One lysine, projecting from a helix of a DUF2262 domain-containing protein from Bacillota, had four residues of a nanobody's CDR2 loop gathered around it. From there, the site on this target ran across a hydrophobic patch to a strand that met CDR3 and the framework.

Target sequence: MNLRYVKGSYIDEIPVEGRPVLFVLEGLEEGRCKEAKTYSEAVWEWILSHRLRVMAHAPLLAKFKNERWRNDGEPEITADQIRAYLERINSVYVTYNGDFDVFFATNEIFGDYAIVITMSRDYQFKGLRLL

Starting nanobody: QVQLQESGGGLVQAGGSLRLSCAASGTILSDNLVGWYRQAPGKERELVASISSRGSTNYADSVKGRFTISRDNAKNTVYLQMNSLKPEDTAVYYCAVFVSDPRSGKTLNTYWGQGTQVTVSS

The two are predicted to dock like this:
Amino acid sequence: MNLRYVKGSYIDEIPVEGRPVLFVLEGLEEGRCKEAKTYSEAVWEWILSHRLRVMAHAPLLAKFKNERWRNDGEPEITADQIRAYLERINSVYVTYNGDFDVFFATNEIFGDYAIVITMSRDYQFKGLRLL
Amino acid sequence: QVQLQESGGGLVQAGGSLRLSCAASGTILSDNLVGWYRQAPGKERELVASISSRGSTNYADSVKGRFTISRDNAKNTVYLQMNSLKPEDTAVYYCAVFVSDPRSGKTLNTYWGQGTQVTVSS
Repeated sequence: MNLRYVKGSYIDEIPVEGRPVLFVLEGLEEGRCKEAKTYSEAVWEWILSHRLRVMAHAPLLAKFKNERWRNDGEPEITADQIRAYLERINSVYVTYNGDFDVFFATNEIFGDYAIVITMSRDYQFKGLRLL
Repeated sequence: QVQLQESGGGLVQAGGSLRLSCAASGTILSDNLVGWYRQAPGKERELVASISSRGSTNYADSVKGRFTISRDNAKNTVYLQMNSLKPEDTAVYYCAVFVSDPRSGKTLNTYWGQGTQVTVSS
């Protein structure tokens, strides 16, 4: 990672399969670049190595879409299609020694909203949101 | 305010059964996706069962055929029937509800109960 401190946050754009992923670390003061780098790389490595656990929510999200979010004439979505979106990290927002949010772009399946998975500092699932 | 309360945990011998309950106030469980999660010591919290607003269910492979999620809409309560319990089922069990904002319909928020301990002795 090559984090830059910008307006209160450490920020990098990480290339993943030719697409930039925005990574934001908040809650650590300016001038702590070594700590910011070490902490952020640990979180990022965890996210990359544990993507399958996020995918366990794909069936639940597919049911939510089909039952509550489907527009007239829109085809039903499958859990496998949701899994494909959950492979595509759009951004990561991390609080130093706190929770982190992983945003997944959904190609308008939920309008302009992203699927957001919240994890605790101890890497426990805390929440599923649309934002 | 959305509040969830789990009950029905306890100590049980392997091969036994327990029925967990998740009672809710501040939201209608039958309008929302509801999940049962568990977390064993030193392990990550995992989804074990879910039920949709239409009543469609899903199960983790580790519990399929042994656990059944159901609900009683009149009591605003979701259940987890756990049969053929094994020591590896020992965990704190949490219910979660995924609530969309009824005004906008554009958000989804997660609410948790406090958990109930299930201990399966060999």

Every structure and binding effect here was computed, not measured. Each variant was built on the best design so far, called the parent. Numbering is sequential along each chain rather than by an antibody scheme.

## Variant 1: L108M

In CDR3, L108 lay against target F64, L128, R129 and L130, with a backbone hydrogen bond to L130. The binder with L108M was predicted to underperform the parent. It could not be placed reliably on the target, but branched leucine may fill this spot better than the more flexible methionine.

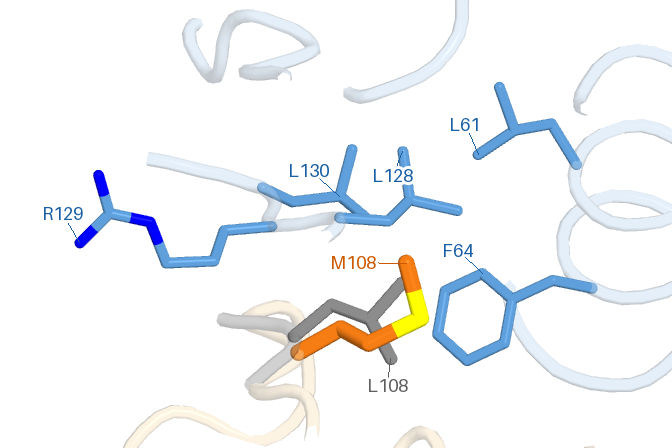
L108M, with the old side chain in gray, the new in orange, and target residues including F64, L128 and L130 in blue. Each close-up shows one of several predicted models, with close polar atoms joined by dashes; only those that persist from model to model count as bonds in the text.

## Variant 2: S52G+R54Y

In CDR2, S52 touched target K63 and hydrogen-bonded to target E67, which R54 also held through its backbone. Predicted affinity after S52G+R54Y stood far below the parent's. No dependable pose emerged. Glycine removes a bonding hydroxyl and may loosen the loop, although the tyrosine could share the blame.

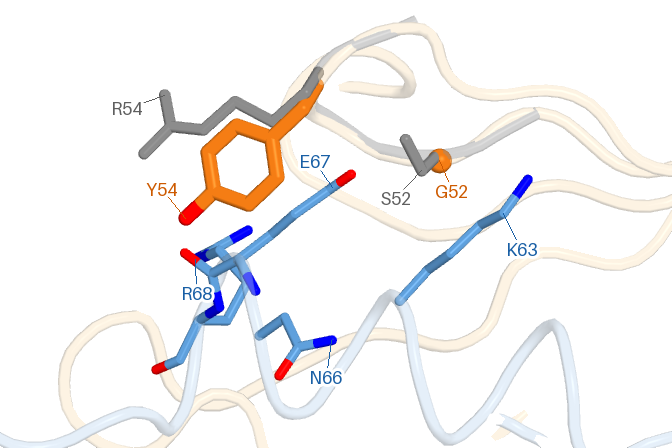
S52G+R54Y laid onto the parent's pose, near target K63 and E67.

## Variant 3: S100I+K106V+T110S

In CDR3, S100 grazed target F64 and R68, K106 rested on target Y113, and T110 touched target G127 while bonding to the L128 backbone. Versus the parent, this variant was predicted to be much the weaker binder. Its placement was uncertain, so the contacts cannot say which substitution hurt.

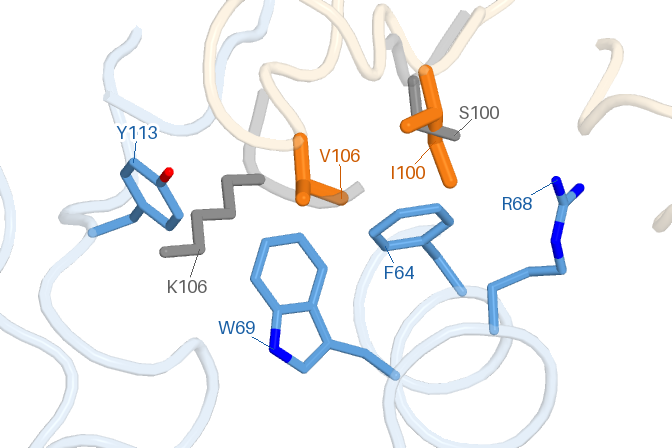
S100I and K106V with target F64, R68, W69 and Y113.

## Variant 4: N58D

N58 in CDR2 hydrogen-bonded to the target's encircled lysine, K63. The binder with N58D was predicted to outbind the parent and took its place. D58 lay against K63 and formed a salt bridge. Aspartate is nearly the same shape as asparagine, so the gain probably came from adding a complementary charge where the geometry already fitted.

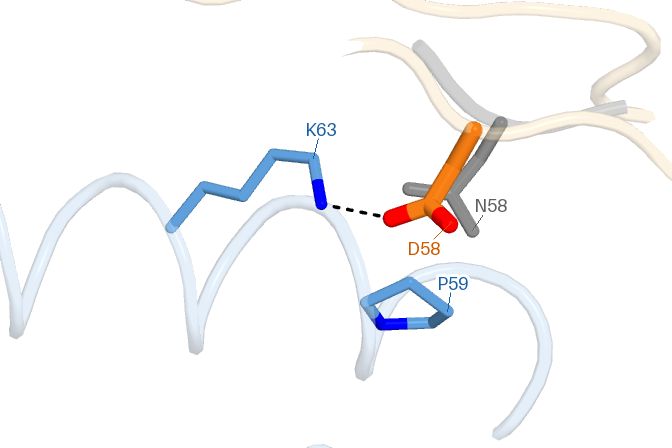
N58D with target P59 and K63.

## Variant 5: F98Y+V99I+S100P

In CDR3, F98 sat on target L60 and L128, V99 had no lasting contact, and S100 now hydrogen-bonded to target R68. Computed affinity after these substitutions fell far below the parent's. No reliable pose was found. Proline removes the hydroxyl and restricts the backbone, which might distort CDR3, but its effect was not isolated.

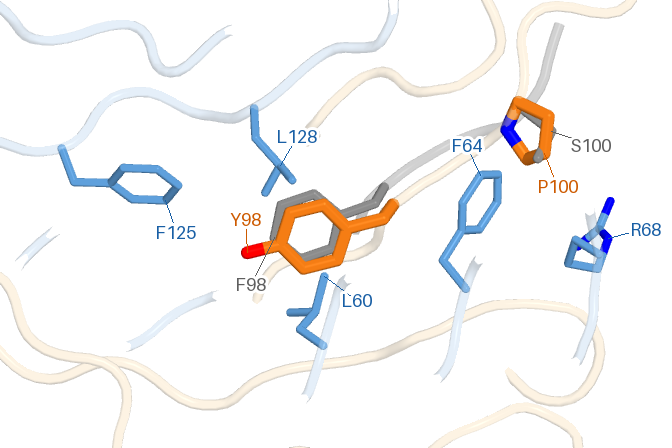
F98Y and S100P with target L60, F64, R68 and L128.

## Variant 6: G105K

G105 in CDR3 only brushed target R68. Versus the parent, the G105K variant was predicted to be an equally good binder, and it was not kept. The lysine found no steady partner, suggesting that it pointed into solvent, where a long charged side chain costs and earns little.

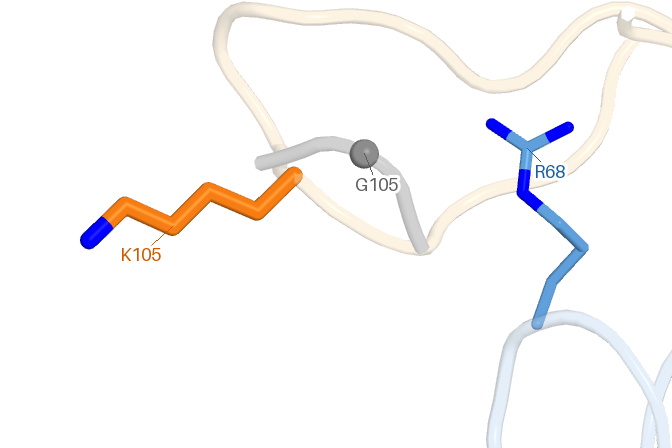
G105K with target R68.

## Variant 7: S53K

S53 in CDR2 bonded to target E67 through both backbone and hydroxyl. The binder with S53K underperformed the parent in the prediction. Lysine kept only the backbone bond and brought a positive charge close to target R68. It apparently gained nothing to offset the lost bond and the likely repulsion.

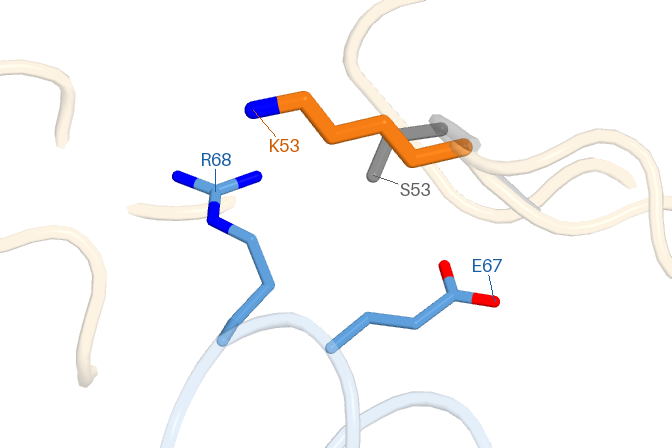
S53K with target E67 and R68.

## Variant 8: D31E+L33I

In CDR1, the backbone of D31 bonded to target R68, while L33 covered target L60 and F64. Predicted affinity after D31E+L33I stood above the parent's, and both were carried forward. The contacts stayed the same, leaving the gain unexplained. Isoleucine might fit the hydrophobic patch more snugly, or the longer glutamate might place its charge better.

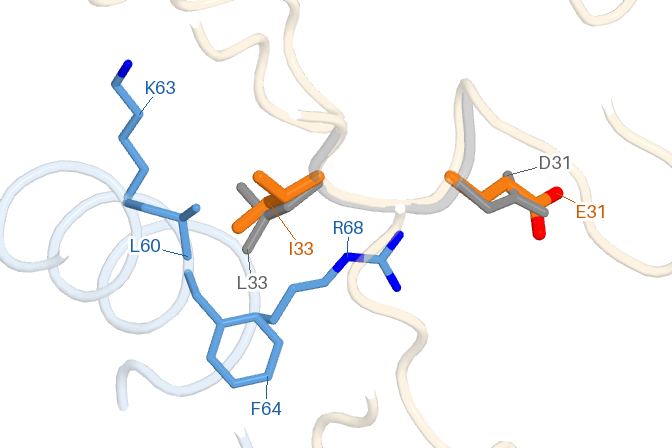
D31E+L33I with target L60, K63, F64 and R68.

## Variant 9: I33L+T107G

The binder's I33 lay on target L60 and F64, and T107 in CDR3 leaned on target Y113. Versus the parent, this variant was expected to be the weaker binder. Leucine kept both partners, but G107 only skimmed the surface. Binder K106 settled onto Y113, and binder T57 lost its backbone bond to target K63. Either substitution could have been responsible.

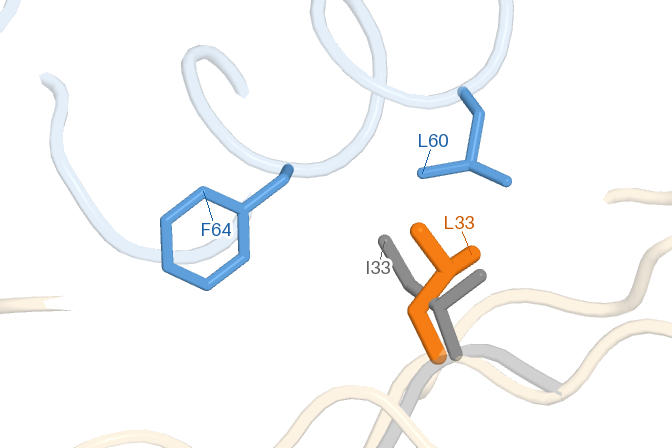
I33L with target L60 and F64.

## Variant 10: P102R+G105K

Neither P102 nor G105 in CDR3 made a steady contact in the parent. The binder with P102R+G105K was predicted to match the parent, which stayed. R102 lay against target R68, and K105 grazed target Y113. Contact between two positively charged arginines may bring little net benefit.

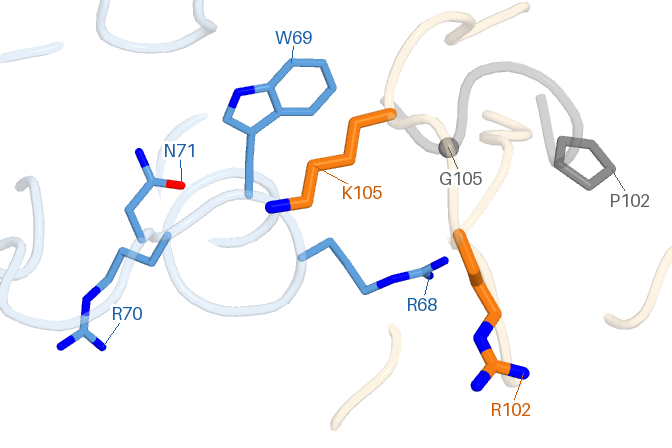
P102R+G105K near target R68, W69, R70 and N71, with the parent laid onto the new pose.

## Variant 11: E31W

E31 in CDR1 held target R68 through a backbone hydrogen bond. Modelled affinity after E31W stood below the parent's. That bond survived, and binder S100 even gained one to R68, so the contacts do not explain the drop. An acid may simply suit the arginine's surroundings better than a bulky neutral ring.

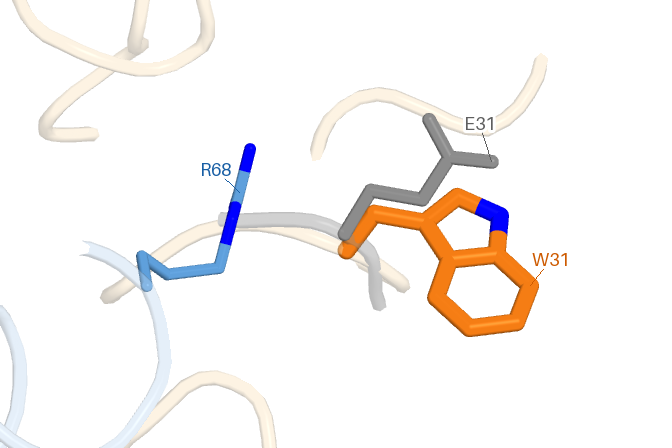
E31W with target R68.

## Variant 12: E31D+S100A+G105R

The binder's E31 bonded to target R68, its S100 brushed target F64, and its G105 had no regular partner. Versus the parent, this variant was computed to be the weaker binder. D31 kept the backbone bond, A100 and R105 grazed R68, and framework E44 gained a hydrogen bond to target H50. None of this identifies a cause.

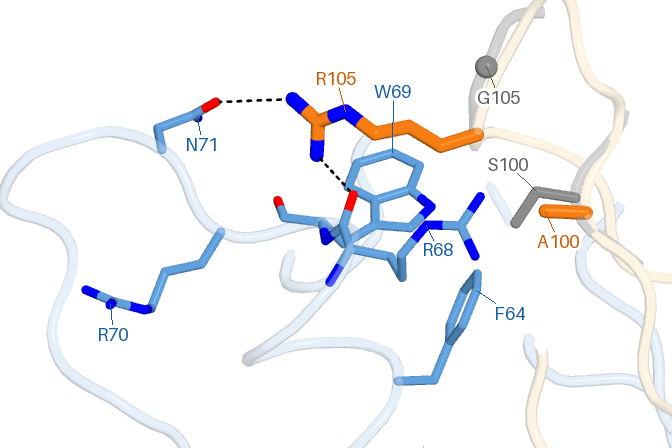
S100A and G105R with target F64, R68 and W69.

## Variant 13: G105K+T107G+N109D

In CDR3, G105 had no steady contact, T107 rested on target Y113, and N109 lightly touched target L128 and R129. The binder with all three substitutions was predicted to outbind the parent and replaced it.

The new residues made only glancing contacts, while binder S100 settled onto target F64 and binder D58 lost touch with target P59. D109 may have benefited from the positive charge of R129, and glycine may have let the loop relax, but neither can be credited alone.

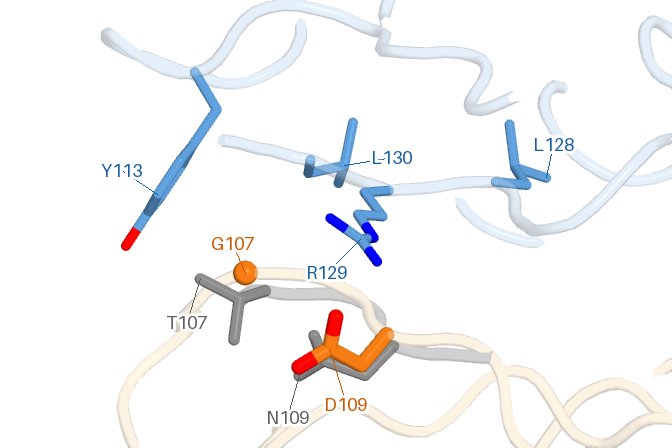
T107G and N109D with target Y113, L128, R129 and L130.

## Variant 14: S53R+K106V

The binder's S53 held target E67 with two hydrogen bonds, and its K106 now skimmed target W69 and Y113. Predicted affinity after S53R+K106V stood level with that of the parent, which was retained.

The new arginine kept only the backbone bond but lay against target R68 despite their like charges. V106 reached target L131, while binder L108 lost contact with target R129. Added packing may have balanced the losses.

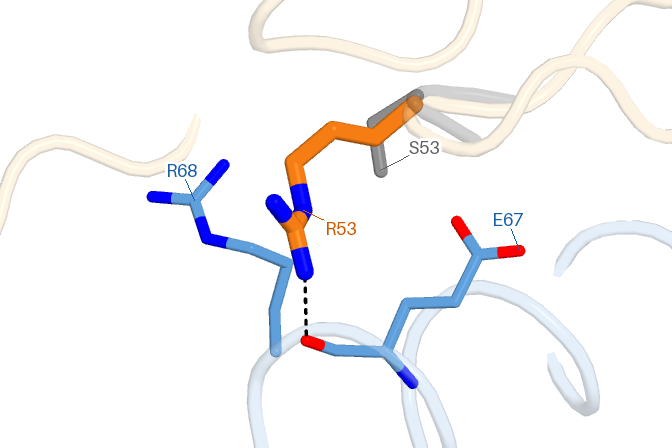
S53R with target E67 and R68.

## Variant 15: F98L+G107R

In CDR3, F98 spanned target L60 and L128, and G107 grazed target W69, Y113 and L130. Versus the parent, this variant was predicted to be a far weaker binder.

L98 reached only L60, and R107 merely brushed L130. Framework Y37 lost its hold on target H57 and F125, although some packing appeared elsewhere. The aromatic ring may be needed to bridge helix and strand, but the arginine could also have contributed.

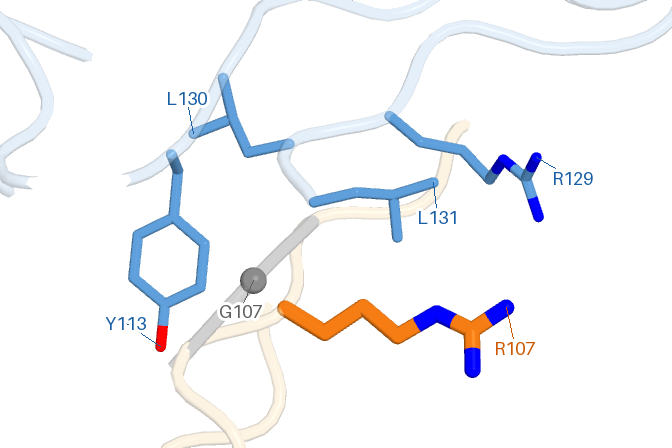
G107R with target Y113, R129, L130 and L131.

## Variant 16: S52R+P102L+G107M

The binder's S52 sat against target K63 and bonded to E67, while P102 and G107 in CDR3 made light contact at most. The binder with these substitutions was predicted to underperform the parent by a wide margin. No trustworthy pose resulted. Arginine plausibly crowded the serine's space and repelled K63, though the CDR3 changes cannot be excluded.

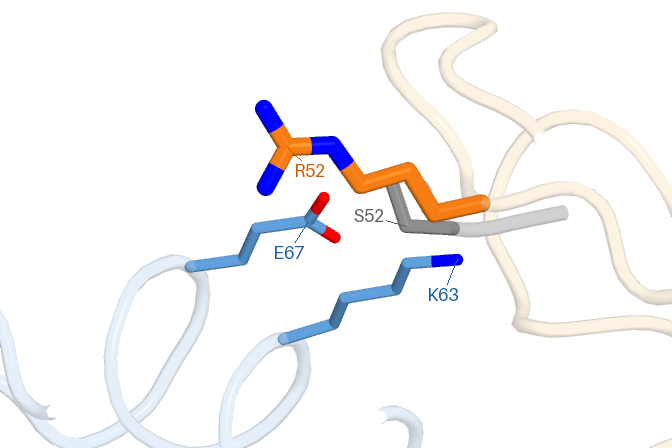
S52R with target K63 and E67.

## Variant 17: R54E+F98Y+P102R

The binder's R54 touched target E67 and bonded to it through the backbone, its F98 covered target L60 and L128, and its P102 lacked a partner. Computed affinity after these substitutions stood level with the parent's, so none was kept.

Y98 preserved both contacts, suggesting that another aromatic ring can serve. E54 kept the backbone bond but put a negative charge beside E67, and binder L108 lost contact with L128. New hydrogen bonds from R102 to target N71 and the W69 backbone may have compensated.

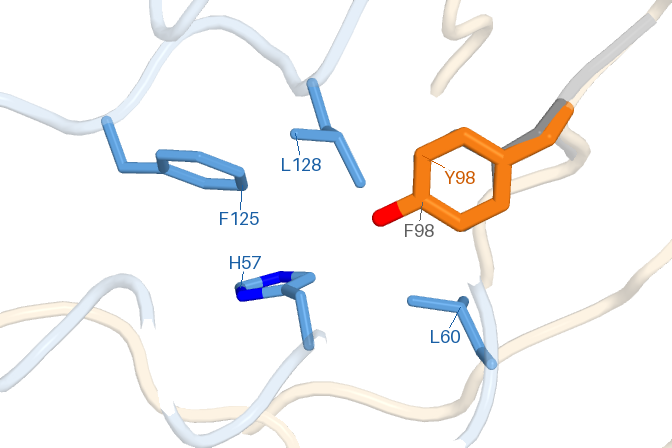
F98Y with target H57, L60, F125 and L128.

## Variant 18: S53A+T110R

The binder's S53 bonded to target E67, and its T110 lay over target G127 while bonding to the L128 backbone. Versus the parent, this variant was expected to be much the weaker binder. It had no convincing pose. Both substitutions removed a bonding hydroxyl, and arginine may be too large to sit so close to the strand.

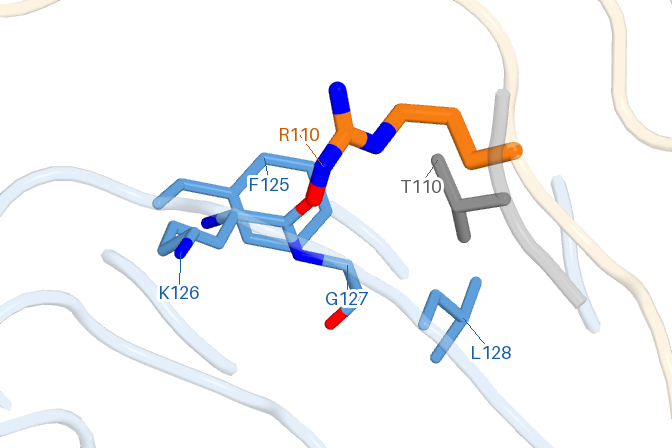
T110R with target F125, K126, G127 and L128.

## What this target wants

The best design was variant 13, carrying D31E+L33I+N58D+G105K+T107G+N109D. It was predicted to bind far better than the starting nanobody, with moderate confidence in the modelled interface.

Final sequence: QVQLQESGGGLVQAGGSLRLSCAASGTILSENIVGWYRQAPGKERELVASISSRGSTDYADSVKGRFTISRDNAKNTVYLQMNSLKPEDTAVYYCAVFVSDPRSKKGLDTYWGQGTQVTVSS

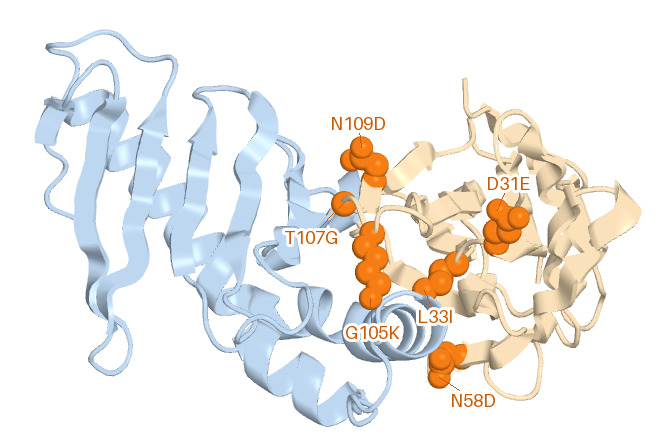
The final complex, with the target in pale blue, the binder in pale orange, and side chains that differ from the start as orange spheres.

Around target K63 and E67, the predictions favor small polar side chains in CDR2: serines at 52, 53 and 56, and aspartate at 58, the only substitution that helped when made alone. Over target L60, F64 and L128, they favor hydrophobic binder residues, with isoleucine at 33, an aromatic ring at 98 and leucine at 108.

The binder's L108, T110 and W112 hydrogen-bonded to the target strand's backbone, while framework Y37, Q39 and E44 engaged target H57, Q124 and R53, respectively. All look worth preserving. Acids at binder positions 31 and 109, near target arginines, were favored as parts of combinations, and positions 102 and 105 appeared tolerant.

The predictions argue against tryptophan at 31, lysine at 53 and methionine at 108. Less directly, they also discourage replacing the small hydroxyl side chains at 52 and 110, removing the ring at 98, or putting proline at 100.